Mutating an antibody Fv against an archaeal HTH domain-containing protein

The target was an HTH domain-containing protein from an Altiarchaeales archaeon, possibly a single domain of it.

Target sequence: MKSELSPIDNAIVKTIKDARRPISTYKLAKETKLSWSTVNSHCYKLKSFGILDMMSKRTPFGQKKMLWSVVKRR

Starting Fv, numbered sequentially along each chain: VH: QVQLQQSGAELVKPGASVKLSCTPSGFSLGFRVIQWVKQRPEQGLEWIGRIIPVSGATKYDPKFQGKATITADTSSNTAYLQLSSLTSEDTAVYYCASESGNIYLPGIFAYWGQGTTVTVSS VL: DIEMTQSPSSLGVSVGEKVTMSCKSSQNLEGNFGNRIELAWYQQKPGQSPKLLIYWASTRASGVPDRFTGTGSGTDFTLTISSVKAEDLAVYYCQQDLGLPVTFGAGTKLELK

Folding the sequences together gives this model.
Amino acid sequence: MKSELSPIDNAIVKTIKDARRPISTYKLAKETKLSWSTVNSHCYKLKSFGILDMMSKRTPFGQKKMLWSVVKRR
Amino acid sequence: QVQLQQSGAELVKPGASVKLSCTPSGFSLGFRVIQWVKQRPEQGLEWIGRIIPVSGATKYDPKFQGKATITADTSSNTAYLQLSSLTSEDTAVYYCASESGNIYLPGIFAYWGQGTTVTVSS
Amino acid sequence: DIEMTQSPSSLGVSVGEKVTMSCKSSQNLEGNFGNRIELAWYQQKPGQSPKLLIYWASTRASGVPDRFTGTGSGTDFTLTISSVKAEDLAVYYCQQDLGLPVTFGAGTKLELK
């Protein structure tokens, strides 16, 4: 397995780990101090590498938001 | 090979501030998460907080909010811990530690600096 | 906060003896990443900074002798030194990194008789 990707990828994974639960792209951008678009593109990259999972949740106002979590392995 | 060089000992008066540095060798600061840990004489280890240097994002133990400020300067490859309004309770050795930079190993304090002793005396 | 309780606080042993020390967490430390246990052990020799010994409860860090063994899961963890050497005189700390704030146990001081 690759031991390293980019600093931004490491920042995203660390931030998700610290949250201990699935976290939205918006909250992740806020916590990392990175732009929403940067976080979004890197999250999809990490998903394609099998590092992150993505799920959806409805907001109280009925909007869909994407939540990110680290892939569990056995 | 991988080392974290910390700044020298500080003898300071109550009420003053001090800024400690941590400079890695063998890696770029931007690839790592940098942690700060306090150890008072004959006491255990207390986590202060961490910084993600690529963006400057920080997290602190609530009991160090307002006491500690963690920063990083990727151009000088150096992380900093500033301590304000010093009291005798701040007399301790302060360590920086680095995570490995491996995306599969987040949260593991793989490398530690030598520590900086801060002594607060009247 | 996740509380980490180590026992005993100190332990006197002779060279060649087997040593065990305990670390208990207030919460299950099985984390999200790889279903790995977010527990580490550090060794701090007199006058030195801490050194990583064990991560993920049972994985030895590079260069750590195989006389050091970490075991446990859930909330109960053990560090074992199968045959103590003089250079093992240190304080041993467990640490969780499952949640913030990161917390350490109070340490177990290993003393030679």
């Amino acid at each position: 397995m690759k031991s390293e990707l980019s600093p931004i990828d490491n920042a995203i994974v660390k931030t998700i780990k610290d949250a201990r639960r699935p976290i939205s792209t918006y909250k992740l951008a806020k916590e990392t101090k990175l732009s929403w678009s940067t976080v979004n593109s890197h999250c999809y990259k990490l998903k394609s590498f099998g590092i992150l999972d993505m799920m959806s949740k409805r907001t109280p106002f009925g909007q869909k938001k994407m939540l990110w979590s680290v892939v569990k392995r056995r | 090979q991988v080392q974290l060089q910390q700044s020298g000992a500080e003898l300071v008066k109550p009420g003053a501030s001090v800024k400690l540095s941590c400079t890695p060798s063998g890696f770029s600061l931007g690839f790592r998460v940098i942690q700060w840990v306090k150890q008072r004489p004959e006491q255990g280890l207390e986590w202060i907080g961490r910084i993600i240097p690529v963006s400057g994002a920080t997290k602190y133990d609530p009991k160090f909010q307002g006491k500690a400020t963690i920063t990083a300067d990727t151009s000088s490859n150096t992380a900093y811990l500033q301590l304000s309004s010093l009291t005798s309770e701040d007399t301790a050795v302060y360590y920086c530690a680095s995570e490995s930079g491996n995306i599969y190993l987040p949260g593991i304090f793989a490398y530690w600096g030598q520590g900086t002793t801060v002594t607060v005396s009247s | 906060d996740i509380e980490m309780t180590q026992s005993p606080s100190s332990l006197g042993v002779s060279v060649g003896e087997k040593v065990t020390m305990s670390c208990k967490s207030s919460q299950n430390l099985e984390g999200n990443f790889g279903n790995r246990i977010e527990l580490a052990w550090y060794q701090q020799k007199p006058g030195q900074s801490p050194k990583l010994l064990i991560y993920w409860a049972s994985t030895r860090a590079s260069g750590v002798p195989d006389r050091f063994t970490g075991t446990g899961s859930g909330t109960d963890f053990t560090l074992t030194i199968s045959s103590v050497k003089a250079e093992d005189l240190a304080v041993y700390y467990c640490q969780q990194d499952l949640g913030l704030p990161v917390t350490f146990g109070a340490g177990t001081k290993l003393e030679l008789k």

All structures and binding effects described here were predicted by computation, and none was measured.

The first trial combined heavy-chain V33→S, S55→N and N102→G with light-chain N35→L. In the heavy chain, V33 had rested against target K14, S55 had hydrogen-bonded to the backbone of target T32 and touched L34, and N102 had grazed target N10. Light-chain N35 had lain against target K72 and R73, hydrogen-bonding to the R73 backbone. The predicted consequence for complex formation was a large loss. No reliable binding arrangement emerged, and no single mutation could be blamed. The starting design remained the current lead.

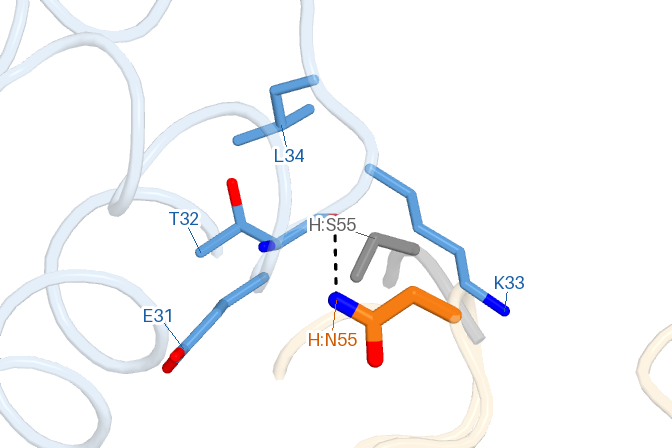
Heavy-chain S55→N near target E31, T32, K33 and L34, with the old side chain gray, the new one orange and target residues blue. Here and below, any dashes link polar atoms that lie close in one sampled model; the discussion ignores those that don't recur across predictions.

The second trial made heavy-chain A57→K in CDR-H2, where the alanine had sat against target T32 and K33. In the prediction, the mutation appeared severely detrimental to binding, and it was dropped. The complex could not be modelled with confidence. A long, positively charged side chain may have been hard to fit where a methyl group had been, especially beside a target lysine.

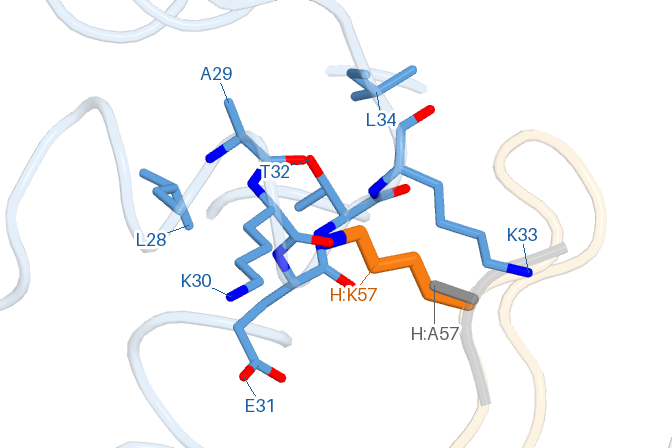
Heavy-chain A57→K laid onto the earlier design's pose, beside target L28 through L34.

The third trial made light-chain N35→S, at the CDR-L1 position that contacted target K72 and R73. With the current lead as the baseline, predicted affinity fell sharply, and the mutation was set aside. Again there was no dependable model to inspect. In this version of the loop, the shorter serine may have failed to replace the contacts of asparagine.

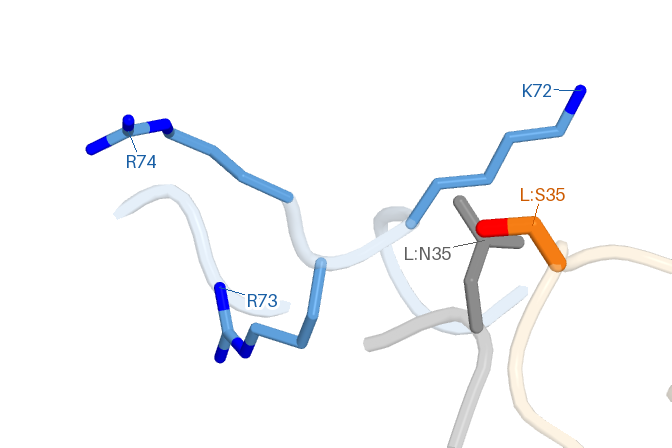
Light-chain N35→S beside target K72, R73 and R74.

The fourth trial made heavy-chain F31→S in CDR-H1, whose phenylalanine had leaned on target S6 and P7. When this was introduced into the current lead, predicted binding improved, and the variant became the new lead. The serine only brushed target P7 and N10, so new contacts did not explain the gain. Perhaps the bulky ring had sat awkwardly at the start of this target helix.

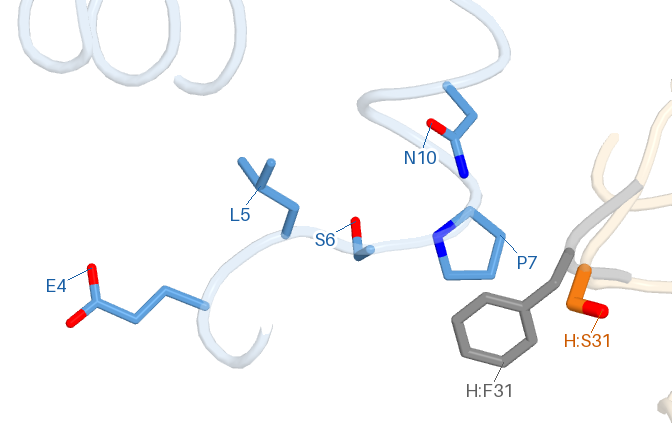
Heavy-chain F31→S near target E4, L5, S6, P7 and N10.

The fifth trial made heavy-chain A57→L, replacing an alanine that now lay against target T32. This greatly weakened predicted affinity and was not kept. The model gave no trustworthy placement on the target. Since neutral leucine fared as poorly as charged lysine, the likelier shared problem was size.

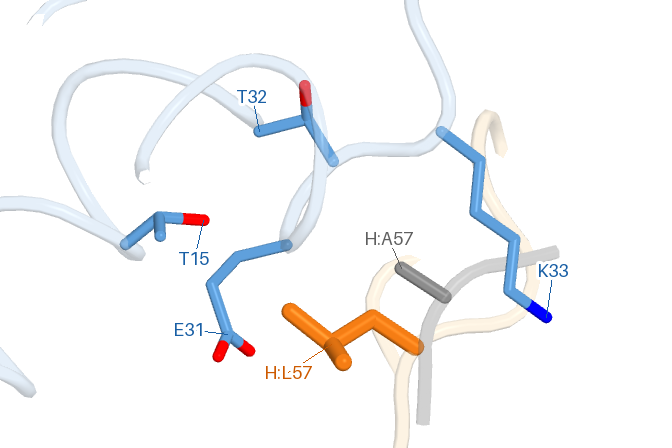
Heavy-chain A57→L near target T15, E31, T32 and K33.

The sixth trial made heavy-chain P106→L in CDR-H3, where the proline had contacted target K14 and K17. Per the model, this probably enhanced recognition of the target, and it joined the current lead. The leucine lay across target N10, V13 and K14. Light-chain F33 also gained contact with target I51, while heavy-chain E99 lost its packing against target K14. Leucine reaches farther than proline and frees the backbone, which plausibly let it cover nonpolar V13 on the helix face.

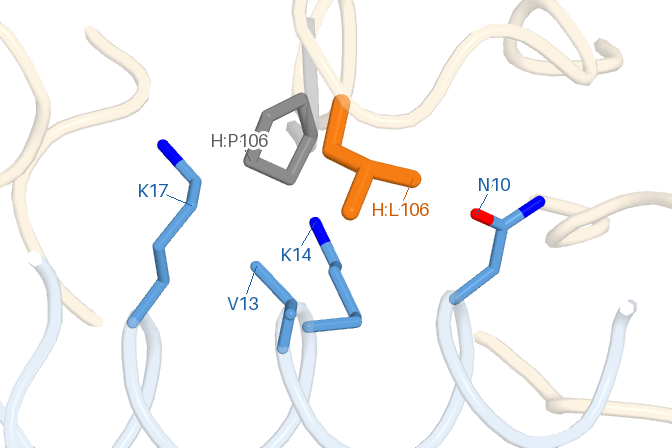
Heavy-chain P106→L with target N10, V13, K14 and K17.

The seventh trial made heavy-chain G30→L, at a CDR-H1 glycine that only skimmed target P7. For predicted complex formation it made no real difference, so the glycine stayed. Leucine was just as distant from P7, although heavy-chain S31 gained a backbone hydrogen bond to target N10. The position seemed too peripheral for added hydrophobic bulk to help.

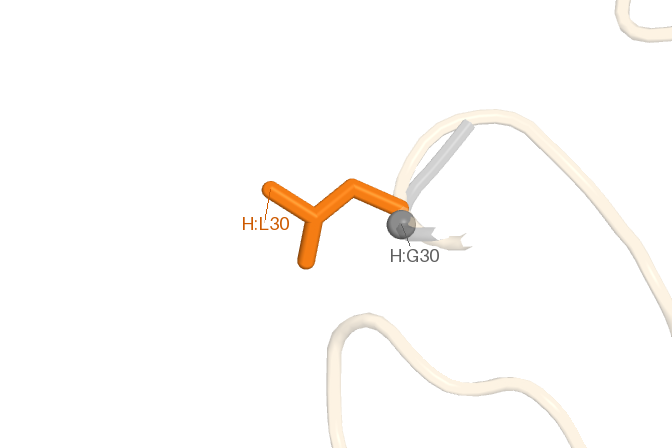
Heavy-chain G30→L, with no target residue close enough to be drawn.

The eighth trial combined heavy-chain R32→N and V33→I with light-chain G34→M and N35→S. Heavy-chain R32 had no lasting target contact, and V33 rested on target K14. Light-chain G34 shared a backbone hydrogen bond with target V71, while N35 touched target K72 and bonded to the R73 backbone. The set appeared beneficial to predicted binding, and all four mutations entered the current lead.

Heavy-chain N32 remained out of contact and I33 still met target K14, but CDR-L1 changed more. Light-chain M34 made backbone-to-backbone hydrogen bonds with target V71 and K72 and lay against R74, while S35 bonded to the K72 backbone. Light-chain E30 gained a salt bridge to target K72, G31 a backbone hydrogen bond to it, and D97 a salt bridge to target K14. Heavy-chain I103 lost touch with target L5. Closer pairing with the target's C-terminal segment may explain the gain, though no mutation could be credited individually. Light-chain N35→S had been very damaging alone in an earlier lead, so its effect evidently depended on the rest of the design.

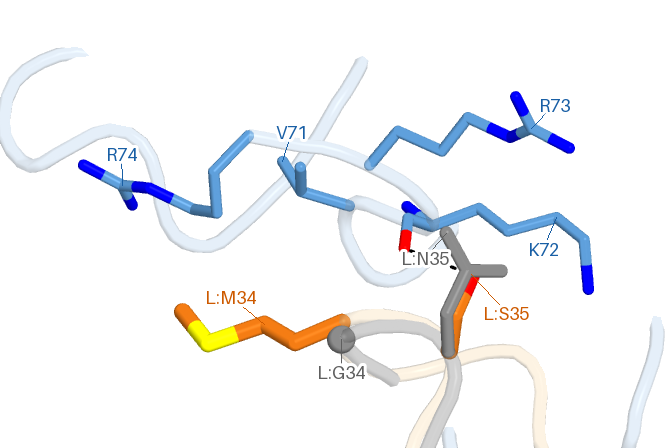
Light-chain G34→M and N35→S along target V71, K72, R73 and R74.

The ninth trial made heavy-chain G30→T, again at the glycine on the fringe of target P7. Measured against the current lead in the model, predicted affinity stayed about level, and the mutation was not adopted. Threonine hardly reached P7 either, supporting the idea that this side chain had little to do with the target.

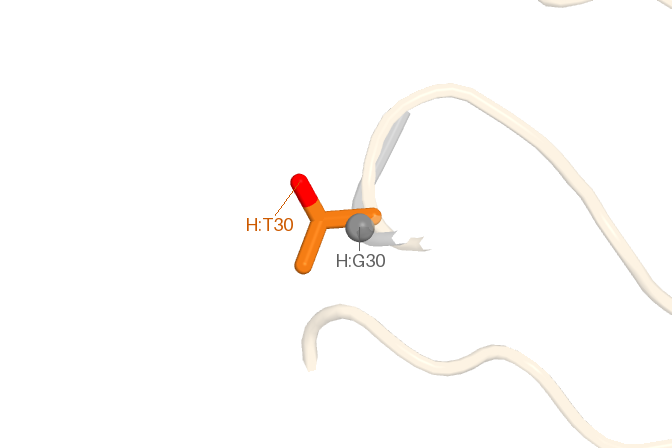
Heavy-chain G30→T, with no target residue near enough to show.

The tenth trial made heavy-chain Y104→M in CDR-H3, where the tyrosine had rested on target I51. With this mutation introduced, predicted binding held steady, and the current lead was unchanged. Methionine made no persistent target contact, while light-chain F33 picked up target V13. The tyrosine contact was apparently dispensable, perhaps because heavy-chain I103 and light-chain F33 also covered I51.

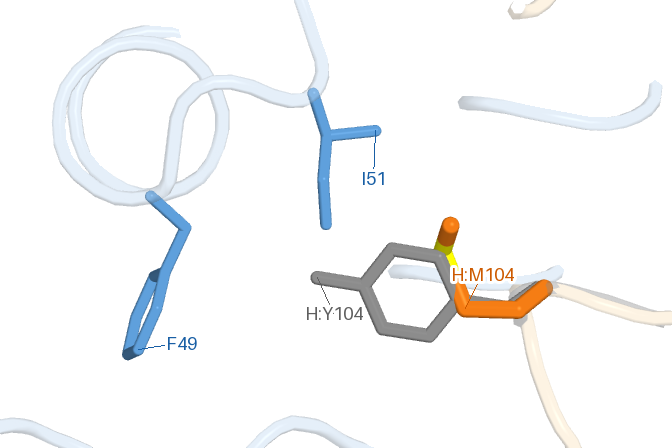
Heavy-chain Y104→M near target F49 and I51.

The eleventh trial combined heavy-chain G30→L, I52→E and S55→N with light-chain S35→W. Heavy-chain G30 had skimmed target P7, I52 had packed against target A11 and K14, and S55 had engaged target T32 and L34. Light-chain S35 had bonded to the backbone of target K72. Together the mutations weakened predicted affinity, and none was kept.

Heavy-chain L30 remained peripheral, while N55 and light-chain W35 kept their hydrogen bonds and added packing. Heavy-chain E52, however, touched only target A11, and heavy-chain R50 now lay against the like-charged target K14. Light-chain E30 and G31 also lost their bonds to target K72. Either disturbance could have contributed.

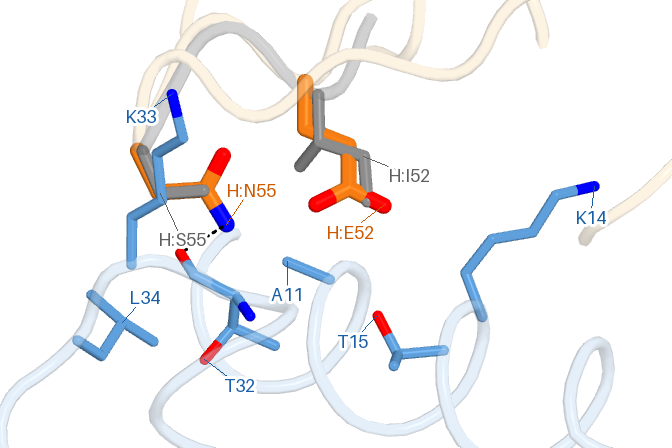
Heavy-chain S55→N and I52→E with target A11, K14, T15, T32, K33 and L34.

The twelfth trial combined heavy-chain I33→Q, V54→F and G101→T with light-chain N32→Y. Heavy-chain I33 had contacted target K14, V54 had contacted target P7, and the G101 backbone had bonded to target N10. Light-chain N32 had paired with the backbone of target K72. According to the model, the set probably impaired recognition severely, and it was discarded.

Heavy-chain Q33 and T101 kept their predecessors' contacts, and F54 spread over target P7, I8, A11 and L34. Light-chain Y32 lay on target V70 and K72 but lost the backbone bond. Target K14 lost both its packing with heavy-chain I52 and its salt bridge with heavy-chain E99. Those losses may have outweighed the added aromatic contact, though the responsible mutation was not isolated.

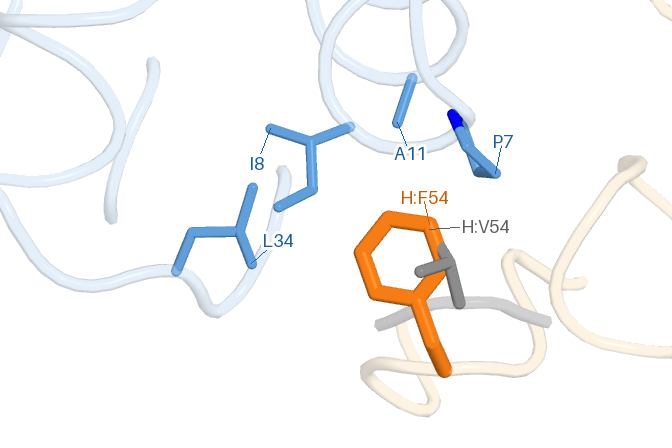
Heavy-chain V54→F with target P7, I8, A11 and L34.

The thirteenth trial made heavy-chain I52→D alone, at the CDR-H2 isoleucine spanning target A11 and K14. The computed result for complex formation was a large loss, so isoleucine stayed. Like glutamate before it, aspartate touched only A11, and heavy-chain R50 again came up against target K14. An acid near a lysine can look attractive, but neither acid formed a salt bridge. This position probably needed a nonpolar surface for the alanine and the lysine's hydrocarbon stem.

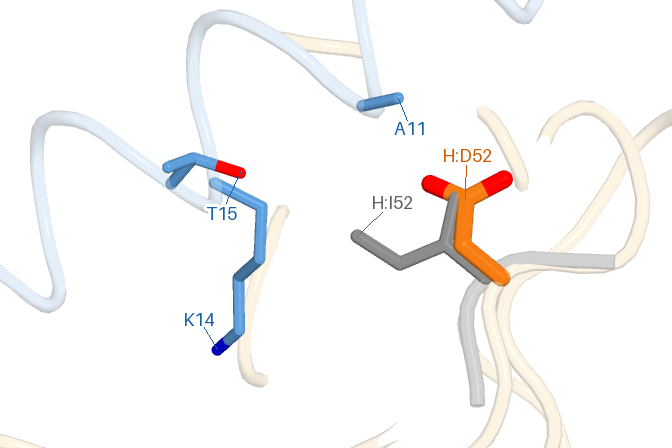
Heavy-chain I52→D near target A11, K14 and T15.

The fourteenth trial made light-chain S35→T, where the serine hydrogen-bonded to the backbone of target K72. The mutation appeared inconsequential for predicted binding and was not taken forward. Threonine reproduced the same bonds, as might be expected from a residue that keeps the hydroxyl and adds only a methyl group.

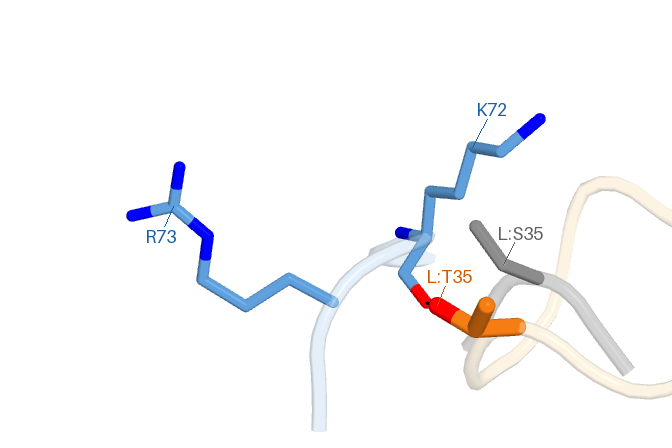
Light-chain S35→T beside target K72 and R73.

The fifteenth trial made heavy-chain S31→N, at the serine that brushed target P7 and N10. Relative to the current lead, predicted affinity remained near baseline, and serine was retained. Asparagine settled against P7 without evident benefit, suggesting that either modest polar side chain suited this edge.

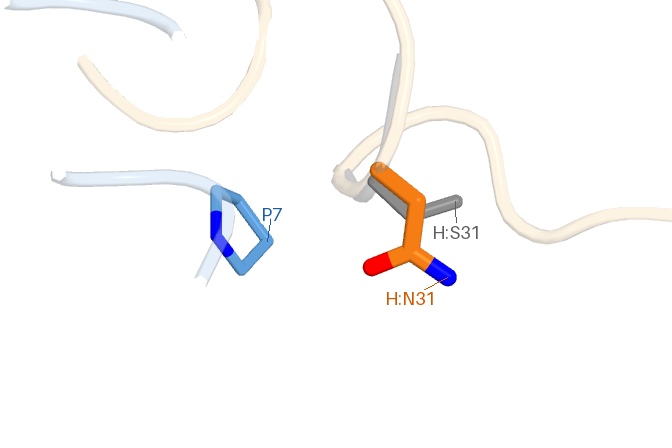
Heavy-chain S31→N beside target P7.

The sixteenth trial made heavy-chain G107→R in CDR-H3, where the glycine had only slight contact with target K14 and K17. On its introduction, predicted binding declined, and the mutation was rejected. Arginine formed a salt bridge with target D18 and bonded to the K17 backbone, but it also brought positive charge close to both lysines. Heavy-chain L106 lost its backbone bond to target K17, and light-chain Q27 lost its bond to target R20. Repulsion and crowding probably cost more than the salt bridge returned.

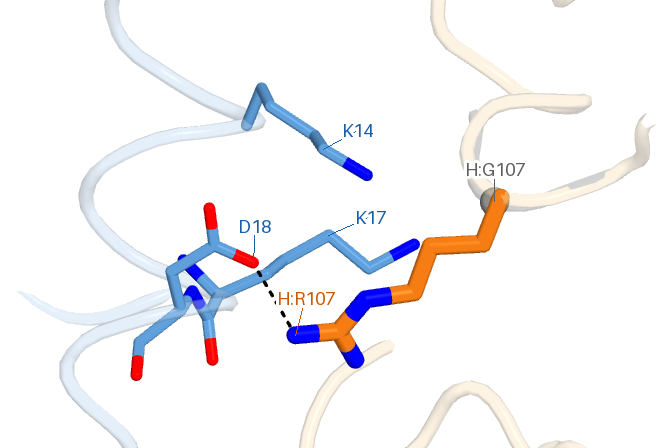
Heavy-chain G107→R with target K14, K17 and D18.

The best design overall was therefore the lead from the eighth trial, carrying heavy-chain F31→S, R32→N, V33→I and P106→L with light-chain G34→M and N35→S. It was predicted to bind far better than the starting design, with a confidently modelled interface.

Final Fv: VH: QVQLQQSGAELVKPGASVKLSCTPSGFSLGSNIIQWVKQRPEQGLEWIGRIIPVSGATKYDPKFQGKATITADTSSNTAYLQLSSLTSEDTAVYYCASESGNIYLLGIFAYWGQGTTVTVSS VL: DIEMTQSPSSLGVSVGEKVTMSCKSSQNLEGNFMSRIELAWYQQKPGQSPKLLIYWASTRASGVPDRFTGTGSGTDFTLTISSVKAEDLAVYYCQQDLGLPVTFGAGTKLELK

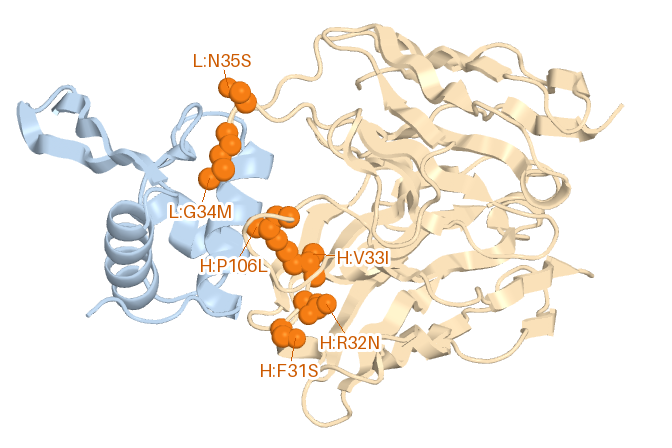
The whole final complex, with the target pale blue, the binder pale orange and side chains that differ from the start as orange spheres.

For this target, the predictions favored nonpolar cover for the helix face bearing A11, V13 and K14, supplied by heavy-chain I33, I52, I103 and L106. Complementary charges surrounded that core, although they were not mutated directly: heavy-chain E99 and light-chain D97 met target K14, light-chain E38 met target K17, and heavy-chain R50 and K59 met target D18 and E31, respectively. The favored CDR-L1 paired with the backbone of target V71 and K72, with methionine at light-chain 34, serine or threonine at 35, and E30 meeting the K72 charge.

The predictions also favored alanine at heavy-chain 57 and a small or modest polar residue at heavy-chain 31, while heavy-chain 30 and 104 tolerated the substitutions tried. They argued against bulk at heavy-chain 57, acids at heavy-chain 52, arginine at heavy-chain 107 beside the target's lysines, and extra contacts gained at the expense of those around target K14.